Side-chain substitutions in a minibinder directed at a Marinobacter PAS domain

The site on this PAS domain-containing protein from Marinobacter posed a problem of mixed chemistry. Its β-strands exposed aliphatic and aromatic side chains, bordered by charged loops, so a binder had to cover nonpolar surface without burying unpaired charges. All structures and outcomes described here were computed, and none was confirmed by experiment.

Target sequence: MQLLQQKDFKALVDNHPRAIMLSTTEPRIAYVNRMFRAVTGYQADEVLGEAPSLLSSGMHSSEFYQAMWDSIDHQGRWEGLIWNRRKNGETYPQWLTIYPVEHDDRRFYAGVFMDVGDITAGDERLASLAYYDPLTELPNRSLF

Starting sequence of the 65-residue binder: MTMTVSEFLEELRKDVDDIEALDEDLGELLSAMVSNGLLTEEEAGEIVIEVRESFLEDIKERRRR

Predicted structure:
């Protein structure tokens, strides 16, 4: 079941409407689509110009974010399960893919995600993959 | 491996089933890219044409199957 879990998430994302966020390199949120608004509970005017860390649950360690950033830098993407927080304060798991996107020498980041709360509610193992360790938590330069 | 804008938009369009939904999503995305200096208006116009043509061909292929 171990390797199939990531494959099952990817197949689910490919078959469902996806939330989209674009971020400048500062970072600042530049665009969010309809599904982003439905999943997070934020309207566009509440998040445009804000840092993507607005969406953070606080449950992930600085090591988690450093590994994510390293993957983006070295592999050209990151894909995985992350716990974020809705406007109403509820934490929830999302399957997130992050791409750096370029045109000539101009760059931005795209985050594409799906709310997978129904799936992880029945699987405590998947829910525990996003463990927060407050003893090792350090500020990170990039959050989604 | 960093994606181009066109590659990213091609990845997103595969979830869209009709041209009107595609036009709305592309319009919002490309406007945001222009406003933030990622693209010029001319570049965005060229990209939207390419993506719409690719979408129409993909829809024709899907319906032939």
């Amino acid at each position: 079941m171990q390797l199939l879990q990531q494959k099952d998430f990817k197949a689910l994302v490919d078959n469902h409407p996806r939330a989209i966020m674009l971020s400048t390199t500062e970072p600042r949120i530049a665009y969010v689509n309809r599904m982003f608004r439905a999943v997070t509970g934020y309207q566009a005017d509440e998040v445009l110009g804000e840092a993507p860390s607005l969406l953070s649950s606080g449950m992930h360690s600085s090591e988690f974010y450093q590994a994510m950033w390293d993957s983006i830098d070295h592999q050209g993407r990151w894909e995985g399960l992350i716990w974020n927080r809705r406007k109403n304060g509820e934490t929830y798991p999302q399957w997130l893919t992050i791409y750096p996107v370029e045109h000539d020498d101009r760059r931005f980041y795209a985050g594409v995600f799906m709310d997978v709360g129904d799936i992880t509610a029945g699987d405590e193992r998947l829910a525990s993959l996003a463990y927060y360790d407050p003893l090792t938590e350090l500020p990170n330069r990039s959050l989604f | 491996m960093t994606m181009t804008v066109s590659e990213f938009l091609e990845e997103l369009r595969k979830d869209v089933d009709d041209i009107e939904a595609l036009d709305e999503d592309l319009g919002e995305l490309l406007s945001a890219m222009v406003s933030n200096g990622l693209l010029t208006e001319e570049e965005a116009g060229e990209i939207v044409i390419e993506v719409r043509e690719s979408f129409l061909e993909d829809i024709k292929e899907r319906r032939r199957r």

The starting design, with three helices and an extended N-terminus, served as the first lead. Each candidate was made from the current lead and compared with it, and all substitutions were in the binder.

The first candidate combined Phe8→His, Leu29→Phe and Leu38→Phe. Phe8 had rested against target Leu22, Tyr99, Val101 and Ala110, Leu29 against target Leu22 and Tyr31, and Leu38 against target Arg106 and Phe108. The set was predicted to destabilize the complex, and no reliable binding geometry emerged. A polar imidazole may have suited the nonpolar surroundings of position 8 poorly, or a ring may have crowded position 29, but the effects were not separable.

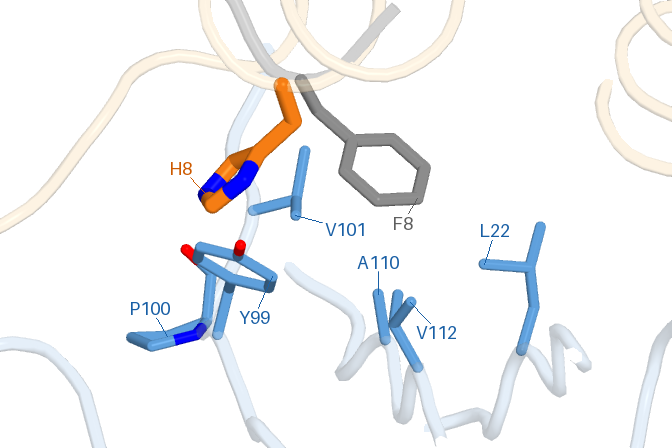
Phe8→His overlaid on the earlier pose near target Leu22, Tyr99, Val101 and Ala110, with the old side chain gray, the new one orange and target residues blue. The close-ups each come from a single predicted structure, whose polar contacts are dashed; some don't hold up in repeat predictions, and the text doesn't count them.

The next carried Glu11→Arg, Leu38→Asn and Ile47→Val. Glu11 had grazed target Arg18 and Tyr99, Leu38 lay on target Arg106 and Phe108, and Ile47 just reached target His103. Predicted affinity decreased, and the binder could not be placed with confidence. Plausible causes included a new positive charge beside target Arg18 and the loss of nonpolar cover over target Phe108.

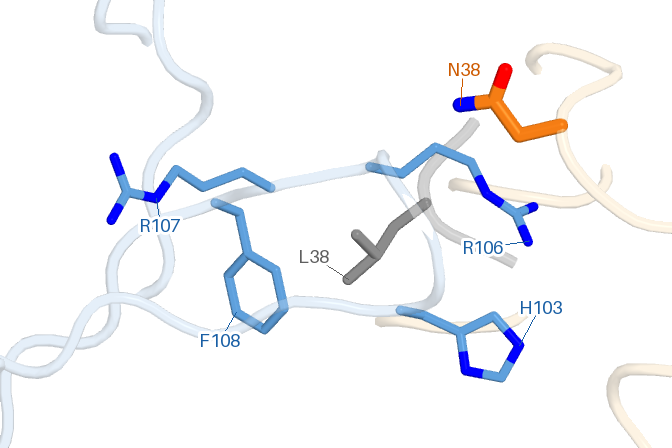
Leu38→Asn overlaid on the earlier pose near target His103, Arg106 and Phe108.

Lys14→Met, Leu29→Ser and Ala32→Val were introduced together. Lys14 had no persistent partner, whereas Leu29 and Ala32 both met target Tyr31, with Leu29 also reaching target Leu22. By the model's reckoning, this variant was a weaker binder, and its position was uncertain. Serine may have left a hydrophobic patch uncovered, and branched valine may have fitted badly against the tyrosine.

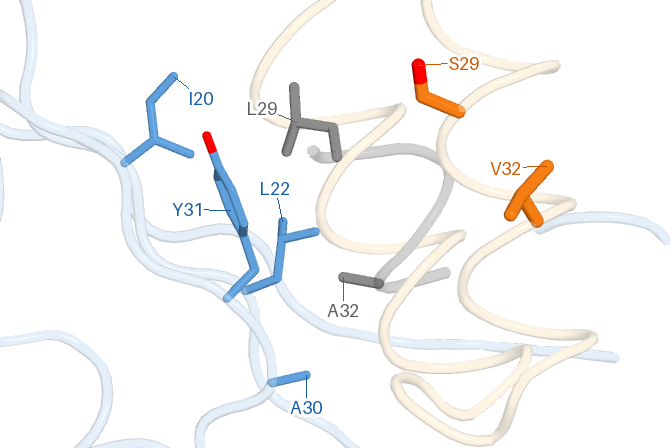
Leu29→Ser and Ala32→Val overlaid on the earlier pose near target Ile20, Leu22 and Tyr31.

Ala32→Glu, made alone, replaced a methyl group that lay against target Tyr31 in the middle of the binder's second helix. It was predicted to destabilize the complex and gave no dependable pose. A long, charged side chain was probably hard to accommodate where the helix approached the ring so closely.

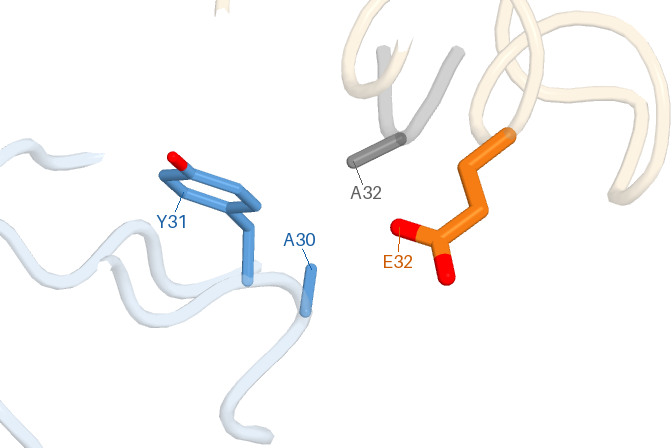
Ala32→Glu overlaid on the earlier pose near target Ala30 and Tyr31.

Another candidate joined Met3→Ile, Met33→Trp and Glu43→Ser. Met3 had touched target Tyr99 and formed backbone hydrogen bonds with target Pro100 and Glu102, while Met33 covered target Leu22 and Phe108. Glu43, although near the like charge of target Asp104, had hydrogen-bonded to target His103 and formed a salt bridge with target Arg106. Computed affinity fell, and no trustworthy arrangement was found. Serine could not supply that salt bridge, and tryptophan may have been too bulky, but neither explanation was tested alone.

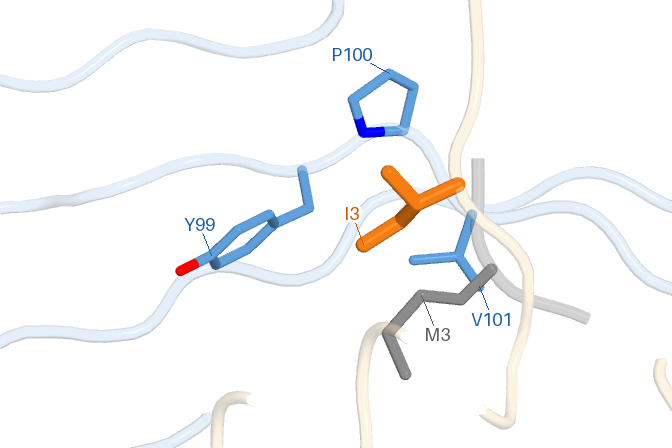
Met3→Ile near target Tyr99, Pro100 and Val101.

Leu38→Phe was then made by itself, at the loop position that contacted target Arg106 and Phe108. The model judged this variant a stronger binder, and it became the current lead. The new ring lay against target Ala30 and Phe108, and its broader face probably covered this nonpolar patch better. That apparently outweighed the loss of a hydrogen bond from Thr2 to target Arg107 and of packing by Phe8 on target Leu22 and Leu12 on target Ile20. In hindsight, the first candidate's setback pointed toward its other substitutions.

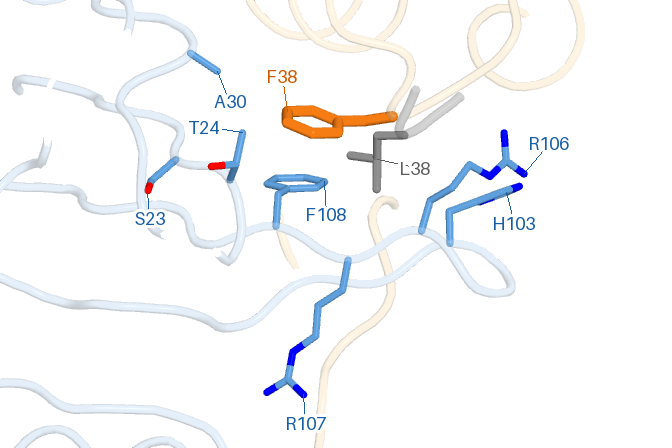
Leu38→Phe near target Ala30, Arg106 and Phe108.

Thr2→His, Met3→Arg and Glu11→Trp followed. Thr2 had lain along target Pro100, Val101 and Glu102, Met3 had contacted target Tyr99 and Val101 while pairing with the target backbone, and Glu11 had leaned on target Tyr99. The combination was predicted to destabilize the complex. His2 gained a hydrogen bond to target Arg107, Arg3 gained one to target Tyr99, and Trp11 spread over target Arg18, Tyr99 and Val112. However, Arg3 sat near the like charge of target Arg77 and lost the backbone bond to target Pro100, and neither His2 nor Arg3 packed against target Val101. These costs may have exceeded the gains.

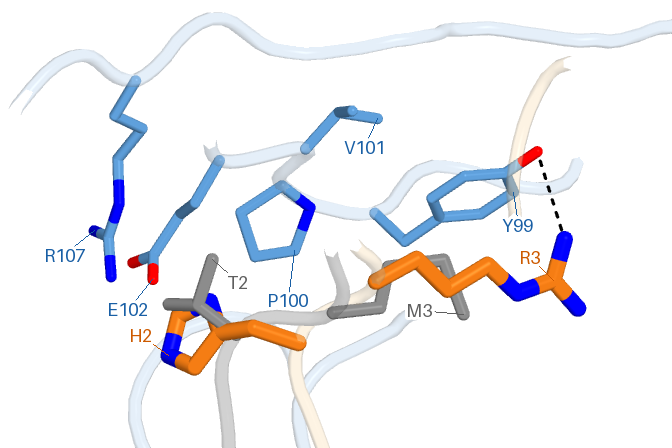
Met3→Arg and Thr2→His near target Tyr99, Pro100, Val101, Glu102 and Arg107.

The next candidate contained Met1→Ser, Asn36→Ile and Leu39→Thr. Met1 had contacted target Gln75 and Gly76, Asn36 had sat against target Ala30 and hydrogen-bonded to its backbone, and Leu39 had rested on target His103. Predicted affinity dropped sharply, leaving no well-defined pose. Isoleucine could not make the side-chain hydrogen bond, and threonine offered less nonpolar surface to the histidine, but their shares in the loss were unknown.

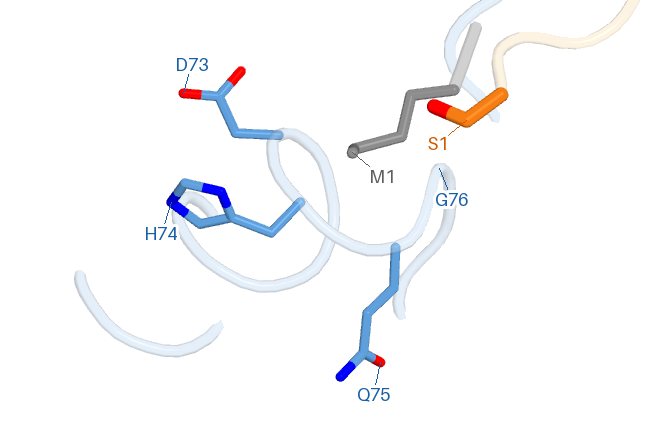
Met1→Ser near target Gln75 and Gly76.

Met1→Tyr changed only the terminal residue beside target Gln75 and Gly76. By the model's reckoning, the variant bound about as well as the current lead, and it was not retained. Tyr1 merely brushed target Gly76, while Phe8 and Leu12 regained target Leu22 and Ile20, respectively. The terminal side chain seemed to contribute little.

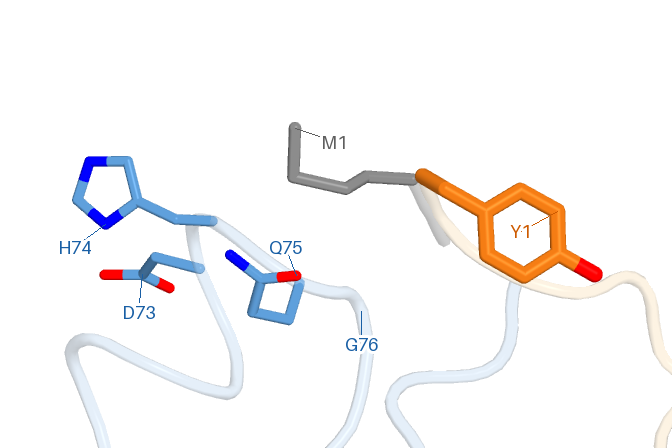
Met1→Tyr near target Gln75 and Gly76.

Thr2→Ala, Asp25→Phe and Asn36→Phe were combined next. Thr2 had contacted target Pro100, Val101 and Glu102, Asp25 had no stable partner in the current lead, and Asn36 made its hydrogen bond to target Ala30. The set was predicted to stabilize the complex greatly, and it became the current lead. Ala2 kept target Pro100 and Glu102, Phe25 only skimmed target Ile20, and Phe36 settled against target Leu22, Thr24, Ala30 and Phe108. Phe38 left target Ala30 and gained target Glu102 and His103, while Phe8 recovered target Leu22 but lost target Val112, and Val5 lost target Phe108. The contacts suggested that a flat ring at position 36 filled a largely nonpolar patch and more than repaid the lost hydrogen bond, although no variant isolated it.

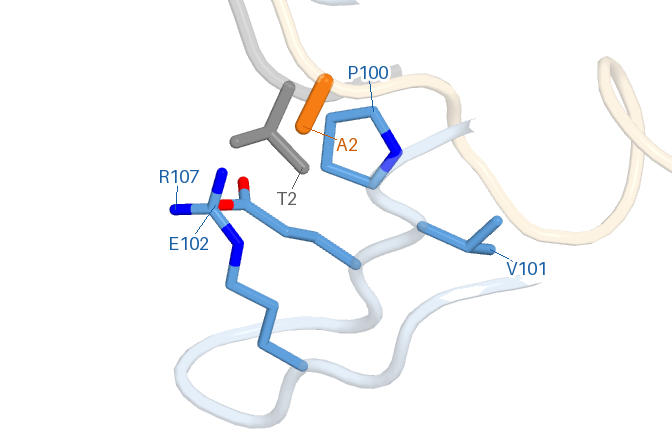
Thr2→Ala near target Pro100, Val101 and Glu102.

Val16→Ile, Ser35→Glu and Ser54→Ala altered residues with no lasting target contacts. Computed affinity roughly matched that of the current lead, which was kept. The replacements also stayed clear of the target, probably explaining the lack of effect.

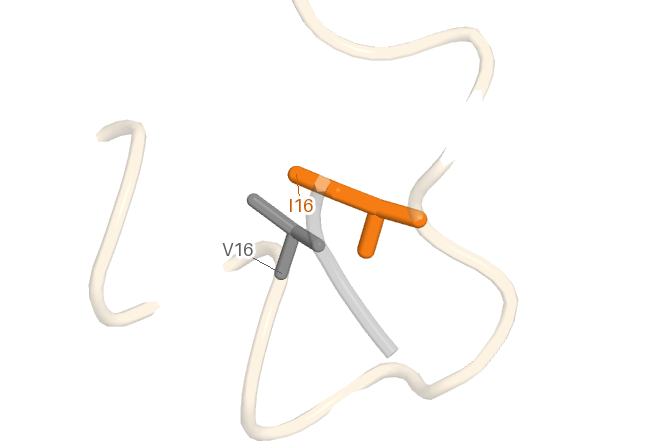
Val16→Ile, with no target residue close enough to be drawn.

Met1→Gly removed a side chain that now only grazed target Gln75 and Gly76. The model rated the variant about as good a binder as the current lead, and it was not adopted. Gly1 retained marginal contact with target Gly76, again suggesting a dispensable side chain.

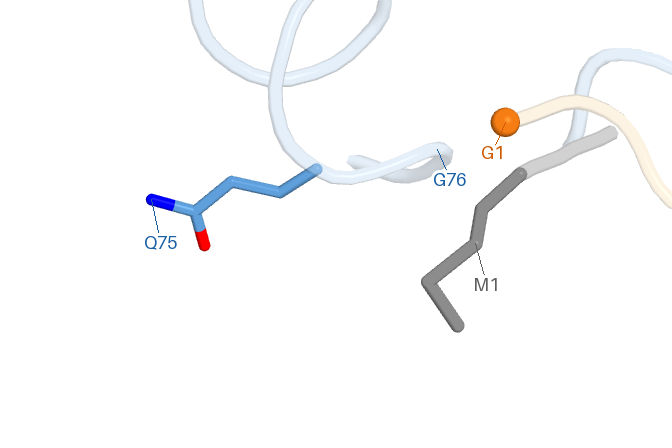
Met1→Gly near target Gln75 and Gly76.

A further candidate carried Val5→Lys, Glu28→Phe and Phe38→Trp. Val5 had touched target Val101, and Glu28 had packed against and hydrogen-bonded to target Tyr31. Phe38 had nestled among target Glu102, His103, Arg106, Arg107 and Phe108, with a backbone hydrogen bond to that Arg106. Strong destabilization was predicted, and no credible pose remained. Each change offered a possible cause: a charge beside a valine, a lost bond to the tyrosine, and a larger ring in an already enclosed space.

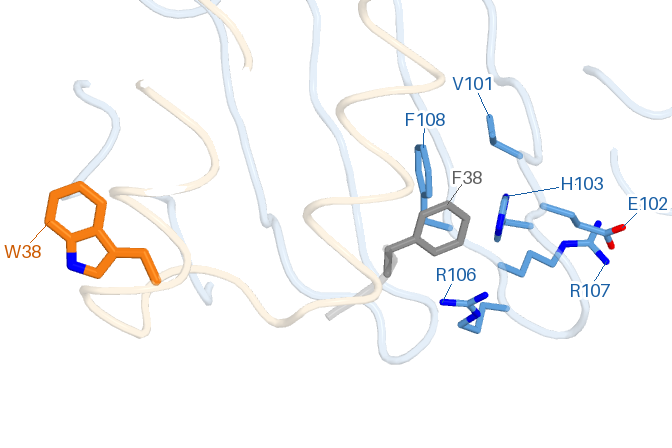
Phe38→Trp overlaid on the earlier pose near target Glu102, His103, Arg106, Arg107 and Phe108.

Glu28→Tyr, Met33→Tyr and Leu39→Thr replaced the residues engaging, respectively, target Tyr31, target Leu22 and Phe108, and target His103. Predicted affinity was much lower, and the binder's placement was unresolved. A rigid ring may have fitted worse than flexible methionine at position 33. Aromatic residues at 28 or 33 and threonine at 39 had all appeared in earlier unfavorable candidates, but always with other changes.

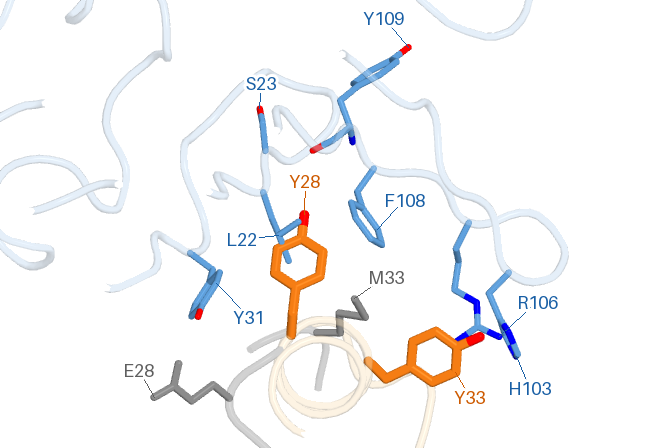
Met33→Tyr and Glu28→Tyr overlaid on the earlier pose near target Leu22, Tyr31 and Phe108.

Met1→Gly, Arg13→Ala and Val16→Ile were made together. Met1 lightly touched target Gln75 and Gly76, and the other two had no consistent partners. By the model's reckoning, this was a stronger binder, and it became the current lead. Gly1 still brushed target Gly76, and Ala13 and Ile16 stayed off the target, so the contacts did not explain the gain. Only Arg13→Ala had not already appeared in a neutral candidate, but its effect could not be distinguished from that of the combination.

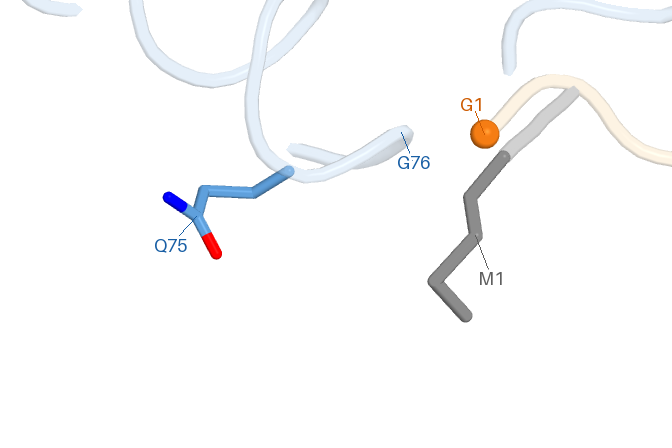
Met1→Gly near target Gln75 and Gly76.

Val48→Asn changed a residue in the binder's third helix that did not regularly meet the target. It was predicted to leave the complex essentially unchanged and was not kept. Asn48 also found no partner, so its polarity probably mattered little to the interface.

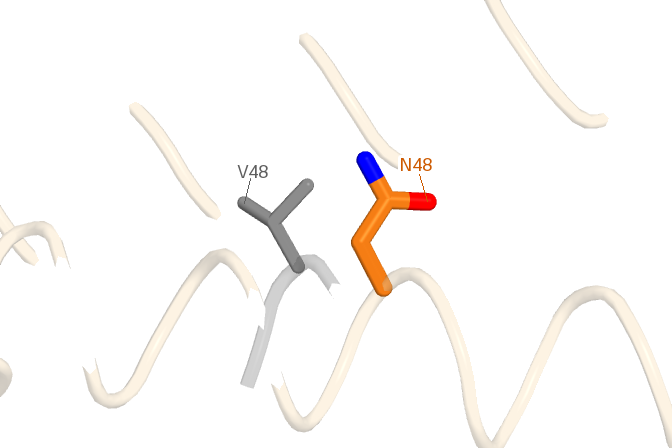
Val48→Asn, with no target residue close enough to be drawn.

Gly27→Asp added a side chain at a position in the second helix with no sustained target contact. Expected affinity was about equal to that of the current lead, which stayed in place. The carboxylate engaged no target residue, consistent with a position outside the interface.

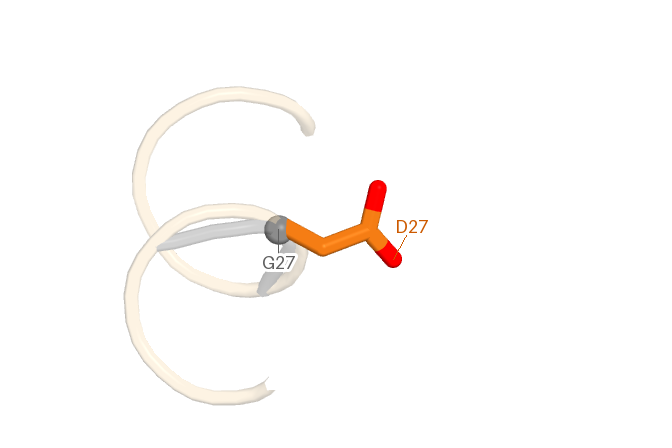
Gly27→Asp, with the old binder overlaid on the new pose and no target residue close enough to be drawn.

The best design overall carried Met1→Gly, Thr2→Ala, Arg13→Ala, Val16→Ile, Asp25→Phe, Asn36→Phe and Leu38→Phe. It was predicted to bind far better than the starting design, with a confidently modelled interface.

Final sequence: GAMTVSEFLEELAKDIDDIEALDEFLGELLSAMVSFGFLTEEEAGEIVIEVRESFLEDIKERRRR

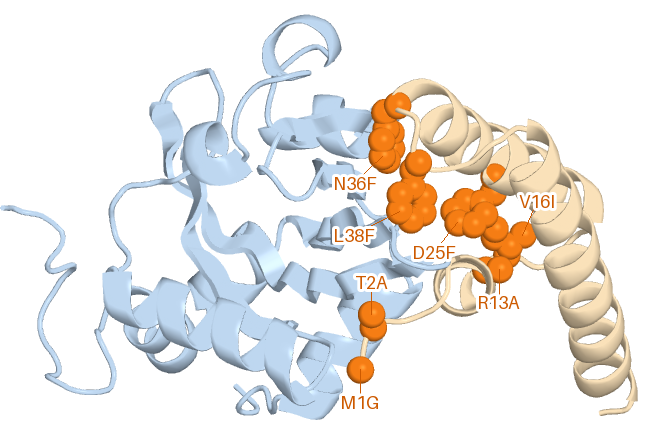
The whole final complex, with the target pale blue, the binder pale orange and side chains that differ from the start shown as orange spheres.

Overall, the predictions favored phenylalanine at binder positions 36 and 38, on and around target Phe108, with only the latter tested alone. The rest of the nonpolar cover came from Phe8 and Met33 on target Leu22, Val5 on target Val101, Leu12 on target Val112, Leu29 on target Ile20 and Tyr31, a small Ala32 against that tyrosine, and Leu39 on target His103. The favored design also kept backbone hydrogen bonds from Met3 and Val5 to the target strand at Pro100 and Glu102. Acidic residues served the rim, with Asp15 facing target Arg18, Glu28 facing target Tyr31, and Glu43 facing target His103 and Arg106. Binder positions 1, 27 and 48 tolerated the changes tried.

The predictions disfavored glutamate at binder position 32. Less certainly, because the evidence came from combined substitutions, they argued against positive charge near target Arg18 or Arg77, polar replacements for the binder's nonpolar contact residues, aromatic rings at binder positions 28, 29 and 33, and tryptophan at 38.